# Redesigning a minibinder against an SprT family metalloprotease

The site on this SprT family zinc-dependent metalloprotease from Alteromonadaceae mixes arginines and lysines with nonpolar side chains and exposed backbone. A binder must cover the greasy surface while making up for the water it strips from charged and polar groups. All structures and binding effects described here came from prediction and scoring, not from measurement.

Target sequence: MQQITHQVEQCFRLAESYFKQSFKRPELVLSSRKSKVAGSANLSQWRLRFNAHFYQQQPEHFLAQTVPHEVAHLVCHAVYGRVKPHGVEWQQIMQQVFNCPAATTHNYSLEHLQLSSFEYRCACQVHQLSVRRHNKVLKGAAYKCRNCQQPLFQC

Starting binder, 67 residues: NDDGPYFQMVTADENMRLFGETFRTMSVPEALSFYEEALAAPTMSPRMKRRLRRVFRDFLRWAAAQQ

This is the structural model for those sequences.
């Protein structure tokens, strides 16, 4: 968290120098909840949210590119108002202010999501149940296969 | 409801009924194999194991009556 906070501050200082204006610092949230999203910017609440799993996976890439990506959304809104989120304004900030690629996709591994899948079977096939449904089975829930109508059980 | 595209949530009572119906579509050796796999499932509680054993016992009685 401390390194992310430091990087956010550096991004804002670069933007302040470039645009010759001050910017309010956002609330920062580091989340360990499972998600496919590396980070998000909430313009109405002035908040940045970062995925702890992706930070742990590639901390240097996260600090160098993911953090500036989200800060750029806030700076873009403060400078230009309502524009396309990944439009030319955002791209200019990424490339010219933060010296980062203006990429809108990521190559992080989703292994943390795969560990939440549990194998169940009926007579005709194997099913993958989420952690949420698996926990419901542990509490007494049950499922049947829509194809063969037989009960599922963990294998 | 907590259904998925390939499976549907059912009550515990309906689940036991489905086991009974499933056994009756099988030969006794096939039903025994299916029953043993279900009993070995990590998520099968002691209460559910007792219910499943009762369901299988009822199936064996039914199967014997078909001779």
């Amino acid at each position: 968290m401390q390194q992310i906070t430091h990087q956010v501050e550096q991004c804002f200082r670069l933007a302040e120098s470039y645009f010759k204006q001050s910017f309010k610092r956002p609330e920062l949230v580091l989340s360990s909840r499972k998600s496919k999203v590396a980070g998000s910017a909430n313009l109405s609440q002035w908040r940045l949210r970062f995925n702890a799993h992706f930070y742990q996976q590639q901390p240097e890439h996260f600090l160098a590119q993911t953090v500036p990506h989200e800060v750029a959304h806030l700076v873009c809104h403060a400078v230009y108002g309502r524009v396309k989120p990944h439009g030319v304004e955002w791209q200019q900030i990424m490339q010219q202010v933060f010296n980062c690629p203006a990429a809108t996709t990521h190559n992080y591994s989703l292994e943390h999501l795969q560990l939440s899948s549990f194998e169940y079977r009926c007579a005709c096939q194997v099913h993958q149940l989420s952690v949420r449904r698996h926990n419901k089975v542990l509490k007494g829930a049950a499922y049947k296969c829509r194809n063969c109508q037989q009960p599922l059980f963990q294998c | 409801n907590d259904d998925g595209p390939y499976f549907q949530m059912v009550t515990a009572d309906e689940n036991m009924r489905l086991f009974g119906e499933t056994f009756r579509t099988m030969s006794v050796p096939e039903a025994l194999s299916f029953y043993e796999e279900a009993l070995a499932a990590p998520t099968m509680s002691p209460r559910m194991k007792r219910r499943l054993r009762r369901v299988f016992r009822d199936f064996l009685r039914w199967a014997a009556a078909q001779q």

The starting binder met the target through an acidic N-terminal loop, a short strand, two helices and the loop following the second helix.

## 1. N15W

N15W was expected to enhance affinity and became the running best. In the binder's first helix, Asn15 had packed only against target Ala142. Tryptophan kept that contact, reached target Pro151 and hydrogen-bonded to the backbone of target Leu152. The indole probably suited this spot because it combines a broad nonpolar face with an NH donor.

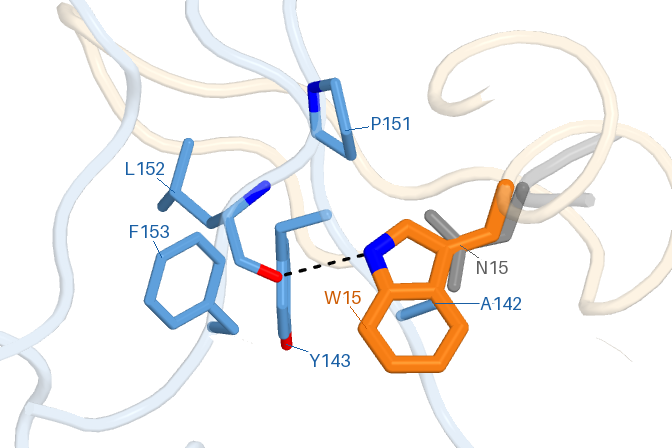
N15W near target Ala142, Pro151 and Leu152, with the old side chain gray, the new one orange and target residues blue. Dashes in these pictures mark polar contacts in a single prediction; the text follows the consensus of the predictions, so the two can differ.

## 2. Y6E

Y6E left the predicted affinity about the same, and the running best stood. Binder residue 6, in the loop before the strand, made a backbone-to-backbone hydrogen bond with target Arg146 as either tyrosine or glutamate. Such a bond needs no particular side chain, which may explain the tolerance.

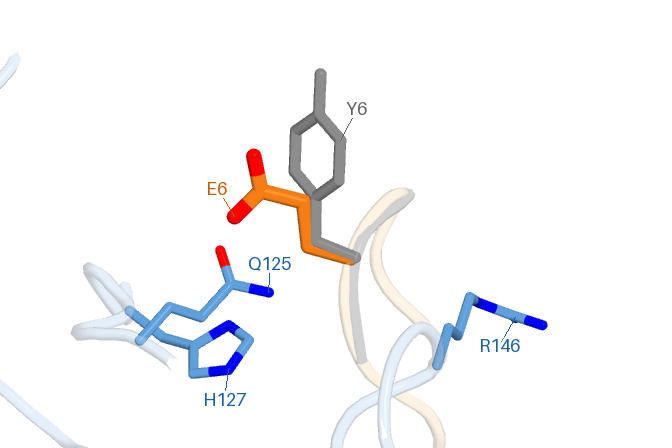
Y6E with target Gln125, His127 and Arg146.

## 3. Q8M

By the score, Q8M was level with the running best, and it was not kept. Like the glutamine in the binder's strand, methionine paired with the backbone of target Lys144 and packed against that residue. It lost the packing on target Arg146, apparently at little net cost.

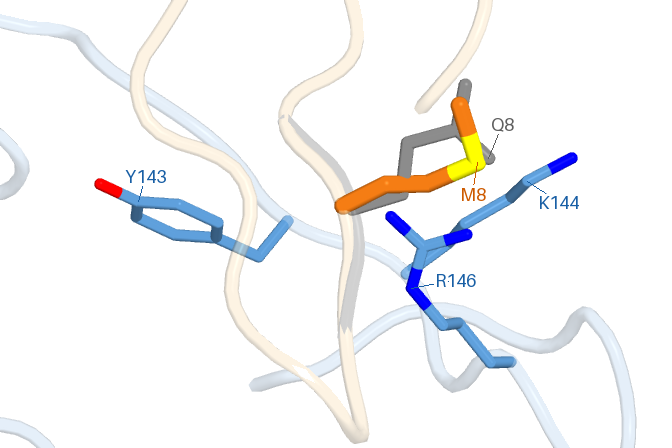
Q8M with target Tyr143, Lys144 and Arg146.

## 4. D2K+D3N+L18I+F34H

The mutant D2K+D3N+L18I+F34H was far inferior by the score. Binder Asp2 had formed salt bridges with target Arg132, Arg133 and Lys136, whereas lysine only grazed the area. Binder Asn3 lost the aspartate's salt bridge to target Arg146. In the binder's helices, Ile18 added contact with target Gln150, while His34 kept target Phe153 but lost Cys122 and Ala123. Replacing acids with a cation and an amide beside a basic patch was a likely cause, though no replacement was isolated.

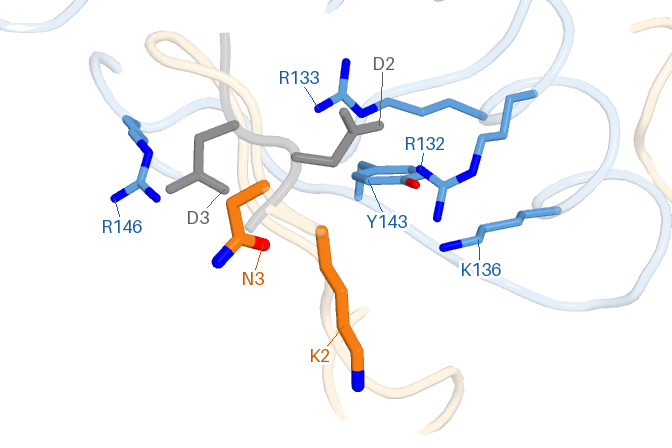
D2K and D3N with target Arg132, Arg133, Lys136, Tyr143 and Arg146.

## 5. Y6W+A38M+P42T+T43I

Y6W+A38M+P42T+T43I was expected to reduce affinity sharply. Binder Trp6 kept the backbone bond, and Met38 still lay on target Phe153. In the binder's loop after the second helix, Thr42 all but lost proline's contact with target Gln154, while Ile43 exchanged target Leu138 for Phe153 and Gln154. Binder Phe19 and Ala41 both came off target Phe153, and binder Phe34 left target Ala123. Added bulk or the loss of proline's rigidity may have disturbed the fit.

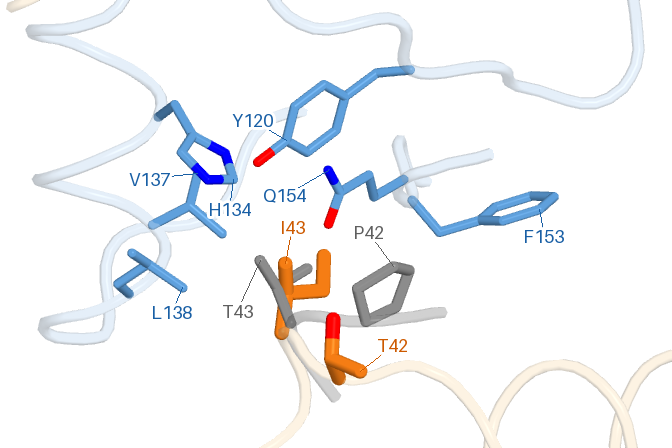
T43I and P42T with target Val137, Leu138, Phe153 and Gln154.

## 6. D2K+F7Y+F19M+F34L

The score placed D2K+F7Y+F19M+F34L below the running best. Binder Lys2 found no stable partner where aspartate had made salt bridges. Binder Tyr7 preserved the strand's packing and added a hydrogen bond to target Arg133. In the binder's helices, Met19 lost target Phe153, and Leu34 lost target Cys122 and Ala123. Both the charge reversal and the removal of aromatic rings could have contributed.

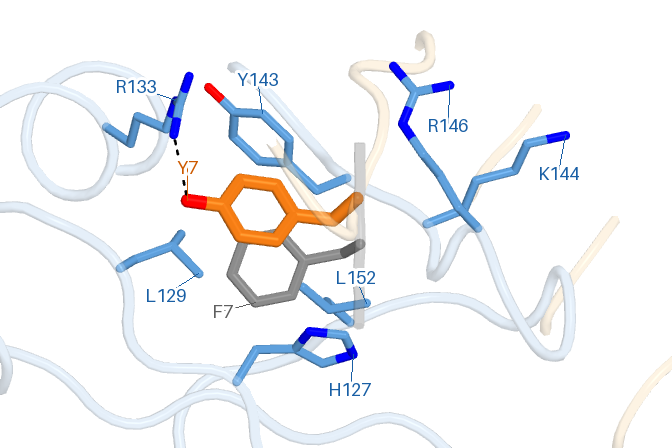
F7Y with target His127, Leu129, Arg133, Tyr143 and Leu152.

## 7. G4D

No clear change in affinity was predicted for G4D, so it was set aside. Gly4, in the binder's N-terminal loop, had offered only a backbone hydrogen bond to target Arg146. Aspartate retained it and added packing and a salt bridge with target Arg133, but binder Asp2 lost its backbone bond to that arginine. The gain and loss may have cancelled.

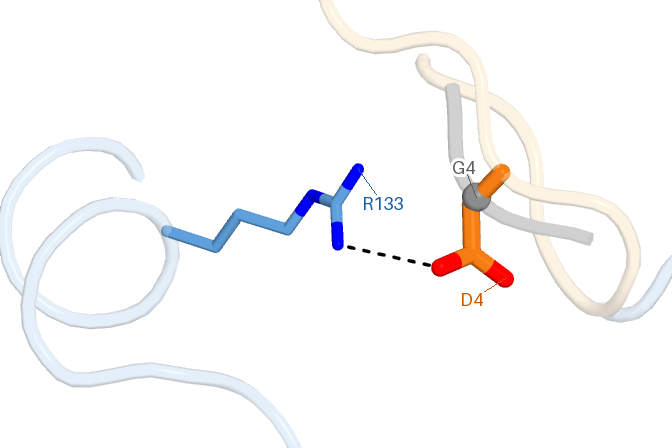
G4D with target Arg133.

## 8. D3F+G4A+V10I+F34Y

D3F+G4A+V10I+F34Y was inferior by the score. Binder Phe3 and Ala4 made no lasting contacts, giving up the earlier bonds to target Arg133 and Arg146. The unchanged binder Asp2 also lost its salt bridges to target Arg132 and Arg133. Binder Ile10 matched valine's contacts with target Ala142, Tyr143 and Lys144, and binder Tyr34 touched only target Phe153. The loosened acidic loop seemed the likeliest cause, as nonpolar side chains cannot pair with the target's charges.

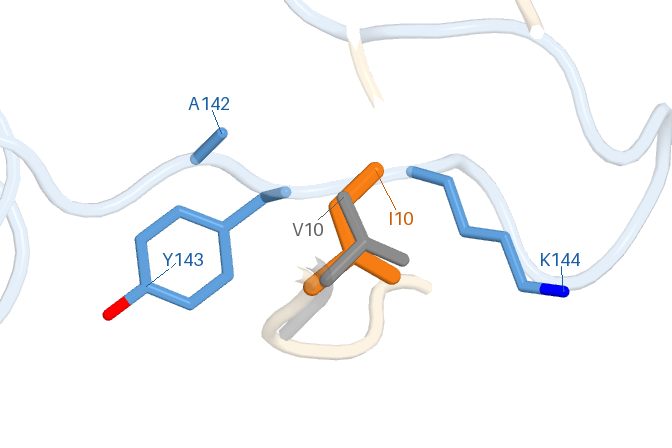
V10I with target Ala142, Tyr143 and Lys144.

## 9. L18M

A reduction in affinity was expected from L18M. Leucine and methionine both packed from the binder's first helix against target Lys144 and Pro151, so the contacts did not explain the result. The more flexible methionine may simply have fitted less snugly.

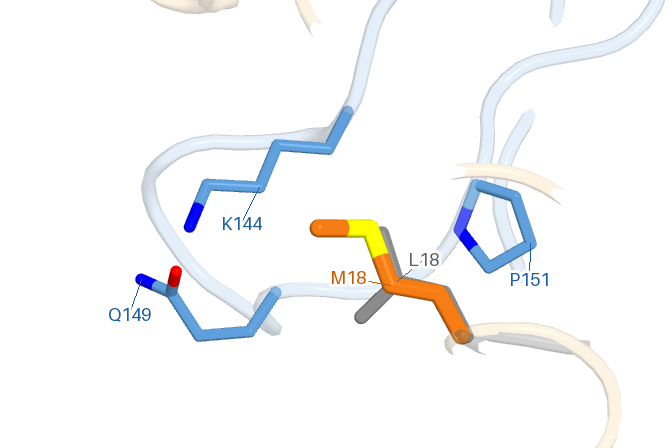
L18M with target Lys144, Gln149 and Pro151.

## 10. D2T+F19M+A38Q

D2T+F19M+A38Q proved inferior to the running best by the score. Binder Thr2 kept the hydrogen bonds to target Arg133 and Tyr143 but, being neutral, made no salt bridges. Binder Met19 and Gln38 retained their predecessors' packing partners, including target Phe153. Meanwhile, binder Trp15 lost its hold on target Pro151 and Leu152. These losses apparently outweighed new contacts from binder Thr43 and Met48 to target Gln154 and Gly140, respectively.

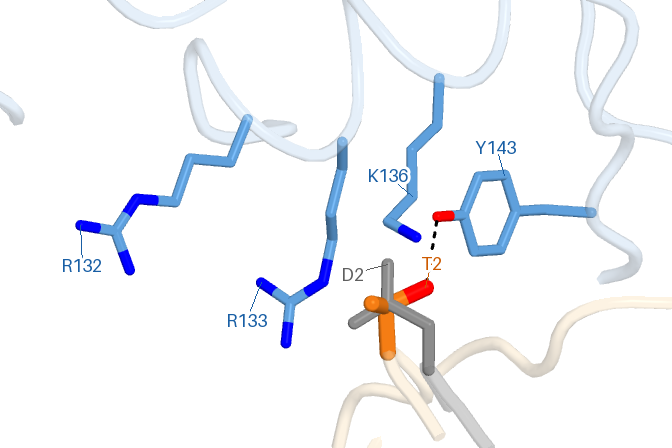
D2T with target Arg132, Arg133, Lys136 and Tyr143.

## 11. Y6E+A41S+T43A

Y6E+A41S+T43A was superior by the score, and its replacements joined Trp15 in the running best. In the loop after the binder's second helix, Ser41 kept alanine's packing on target Phe153 and hydrogen-bonded to the backbone of target Gln154. Binder Ala43 gave up threonine's contacts with target Val137 and Leu138, instead packing on Gln154 and bonding to it through its own backbone.

Binder Glu6 again made only the backbone bond. Since Y6E alone had been neutral, the gain probably arose in the later loop, where small side chains may have allowed close polar contact. The effects of A41S and T43A were not separated.

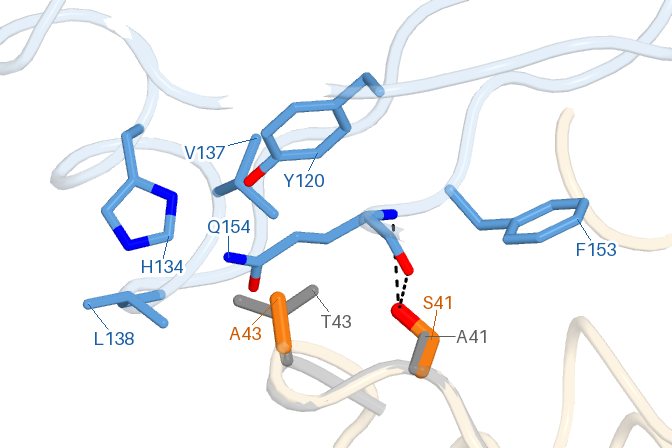
T43A and A41S with target Val137, Leu138, Phe153 and Gln154.

## 12. G4D+Q8M+F34Y+A38I

Enhanced affinity was expected for G4D+Q8M+F34Y+A38I, which became the running best. Binder Asp4 again formed a salt bridge with target Arg133, and binder Met8 now kept its packing on both target Lys144 and Arg146. In the binder's second helix, Tyr34 replaced phenylalanine's packing on target Ala123 with a hydrogen bond to its backbone. Ile38 presented a larger nonpolar surface than alanine to target Phe153, which binder Ser41 no longer touched.

G4D and Q8M had each been neutral in an earlier background, and F34Y had appeared in an inferior mutant without this hydrogen bond. The benefit could therefore be assigned only to the combination.

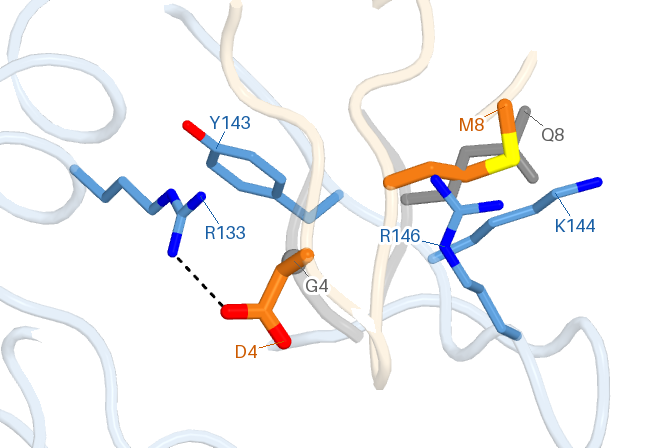
Q8M and G4D with target Arg133, Tyr143, Lys144 and Arg146, the old binder laid onto the new pose.

## 13. P5W

P5W scored about even with the running best and was not carried forward. Pro5, in the binder's N-terminal loop, had hardly reached target Arg146. Tryptophan extended to another patch, packing on target Ser31, Arg33, Ser35 and Arg49 and hydrogen-bonding to Ser35. The contacts did not reveal why this brought no gain, though covering polar residues carries a desolvation cost.

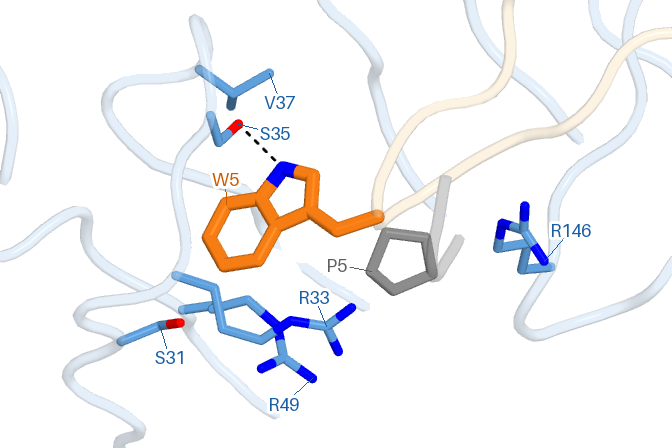
P5W with target Ser31, Arg33, Ser35 and Arg49.

## 14. D2N+E37V+P42F

For D2N+E37V+P42F, a large reduction in affinity was expected. Despite resembling aspartate in shape, binder Asn2 lost the salt bridges to target Arg132 and Lys136 and made only a backbone bond to target Arg146. In the binder's second helix, Val37 kept target Phe153 but lost glutamate's packing on target Lys84 and salt bridge with target Arg121. Binder Phe42 scarcely met target Gln154, where proline had packed. Removing charge pairs at both ends of the interface plausibly mattered, but losing the proline could have too.

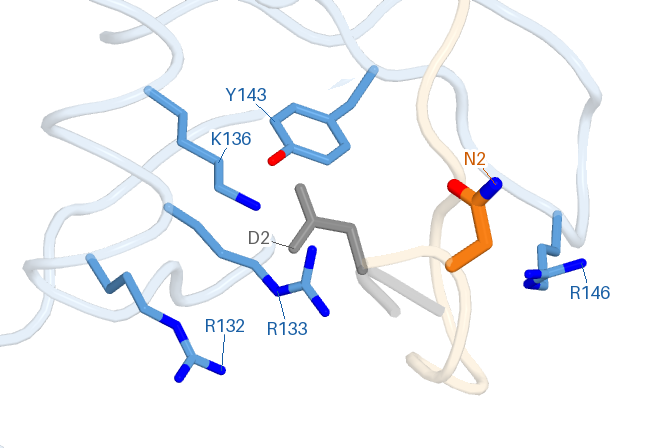
D2N with target Arg132, Arg133, Lys136, Tyr143 and Arg146.

## 15. S41N

S41N was inferior by the score. Binder Ser41 had hydrogen-bonded to the backbone of target Gln154, whereas asparagine merely packed on that residue. The longer side chain probably could not place its donor suitably, suggesting that geometry mattered here as well as polarity.

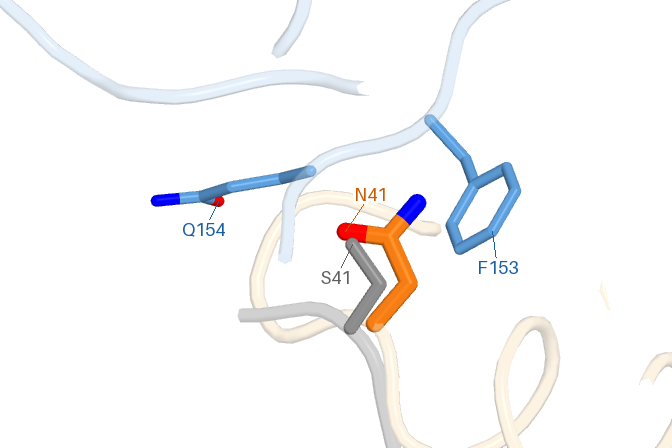
S41N with target Phe153 and Gln154.

## 16. F7Y

With F7Y, the expected affinity was essentially unchanged, and phenylalanine stayed. Both rings packed from the binder's strand against target His127, Leu129, Arg133, Tyr143 and Leu152. Tyrosine added a hydrogen bond to target Arg133, which perhaps only repaid the cost of taking its hydroxyl out of water.

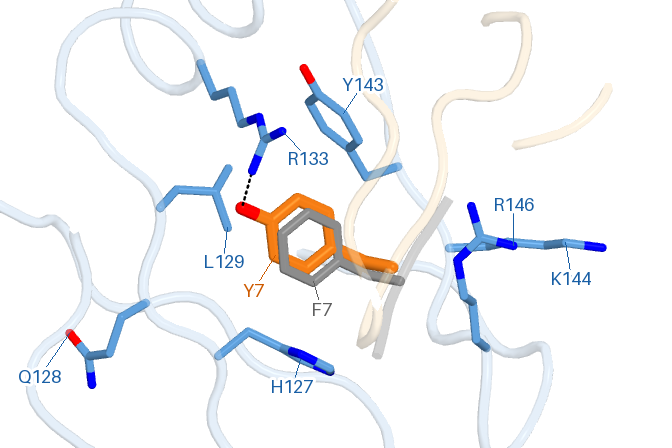
F7Y with target His127, Leu129, Arg133 and Tyr143.

## The final design and what the target wants

The best design was mutant 12, carrying G4D+Y6E+Q8M+N15W+F34Y+A38I+A41S+T43A. It was far superior to the start by the score, and its interface was predicted with confidence. In this complex, binder Glu6 also made a hydrogen bond to target Ser40 and a salt bridge with target Arg49.

Final sequence: NDDDPEFMMVTADEWMRLFGETFRTMSVPEALSYYEEILASPAMSPRMKRRLRRVFRDFLRWAAAQQ

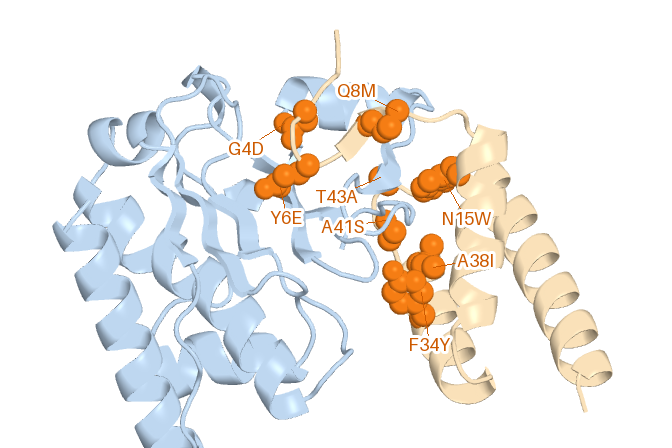
The whole final complex, with the target pale blue, the binder pale orange and side chains that differ from the start as orange spheres.

The predictions favored acidic binder residues opposite the target's basic ones: Asp2 and Asp3 facing Arg132, Arg133, Lys136 and Arg146, and Glu37 facing Arg121. Every mutant that removed one of these acids scored worse, although each carried other replacements. Binder positions 6, 8 and 10 paired with the target backbone, and 6 and 8 accepted different side chains. Position 7 accommodated either phenylalanine or tyrosine.

In the binder's helices, the predictions favored tryptophan at 15, the only replacement that helped on its own, and leucine over methionine at 18. The best design set binder Phe19, Tyr34 and Ile38 around target Phe153, followed by a compact Ser41, Pro42 and Ala43 against target Gln154. On this evidence, the changes to avoid are lost negative charge at binder positions 2, 3 and 37, asparagine at 41 and, less certainly, loss of Phe19 or Pro42 or added bulk at 43.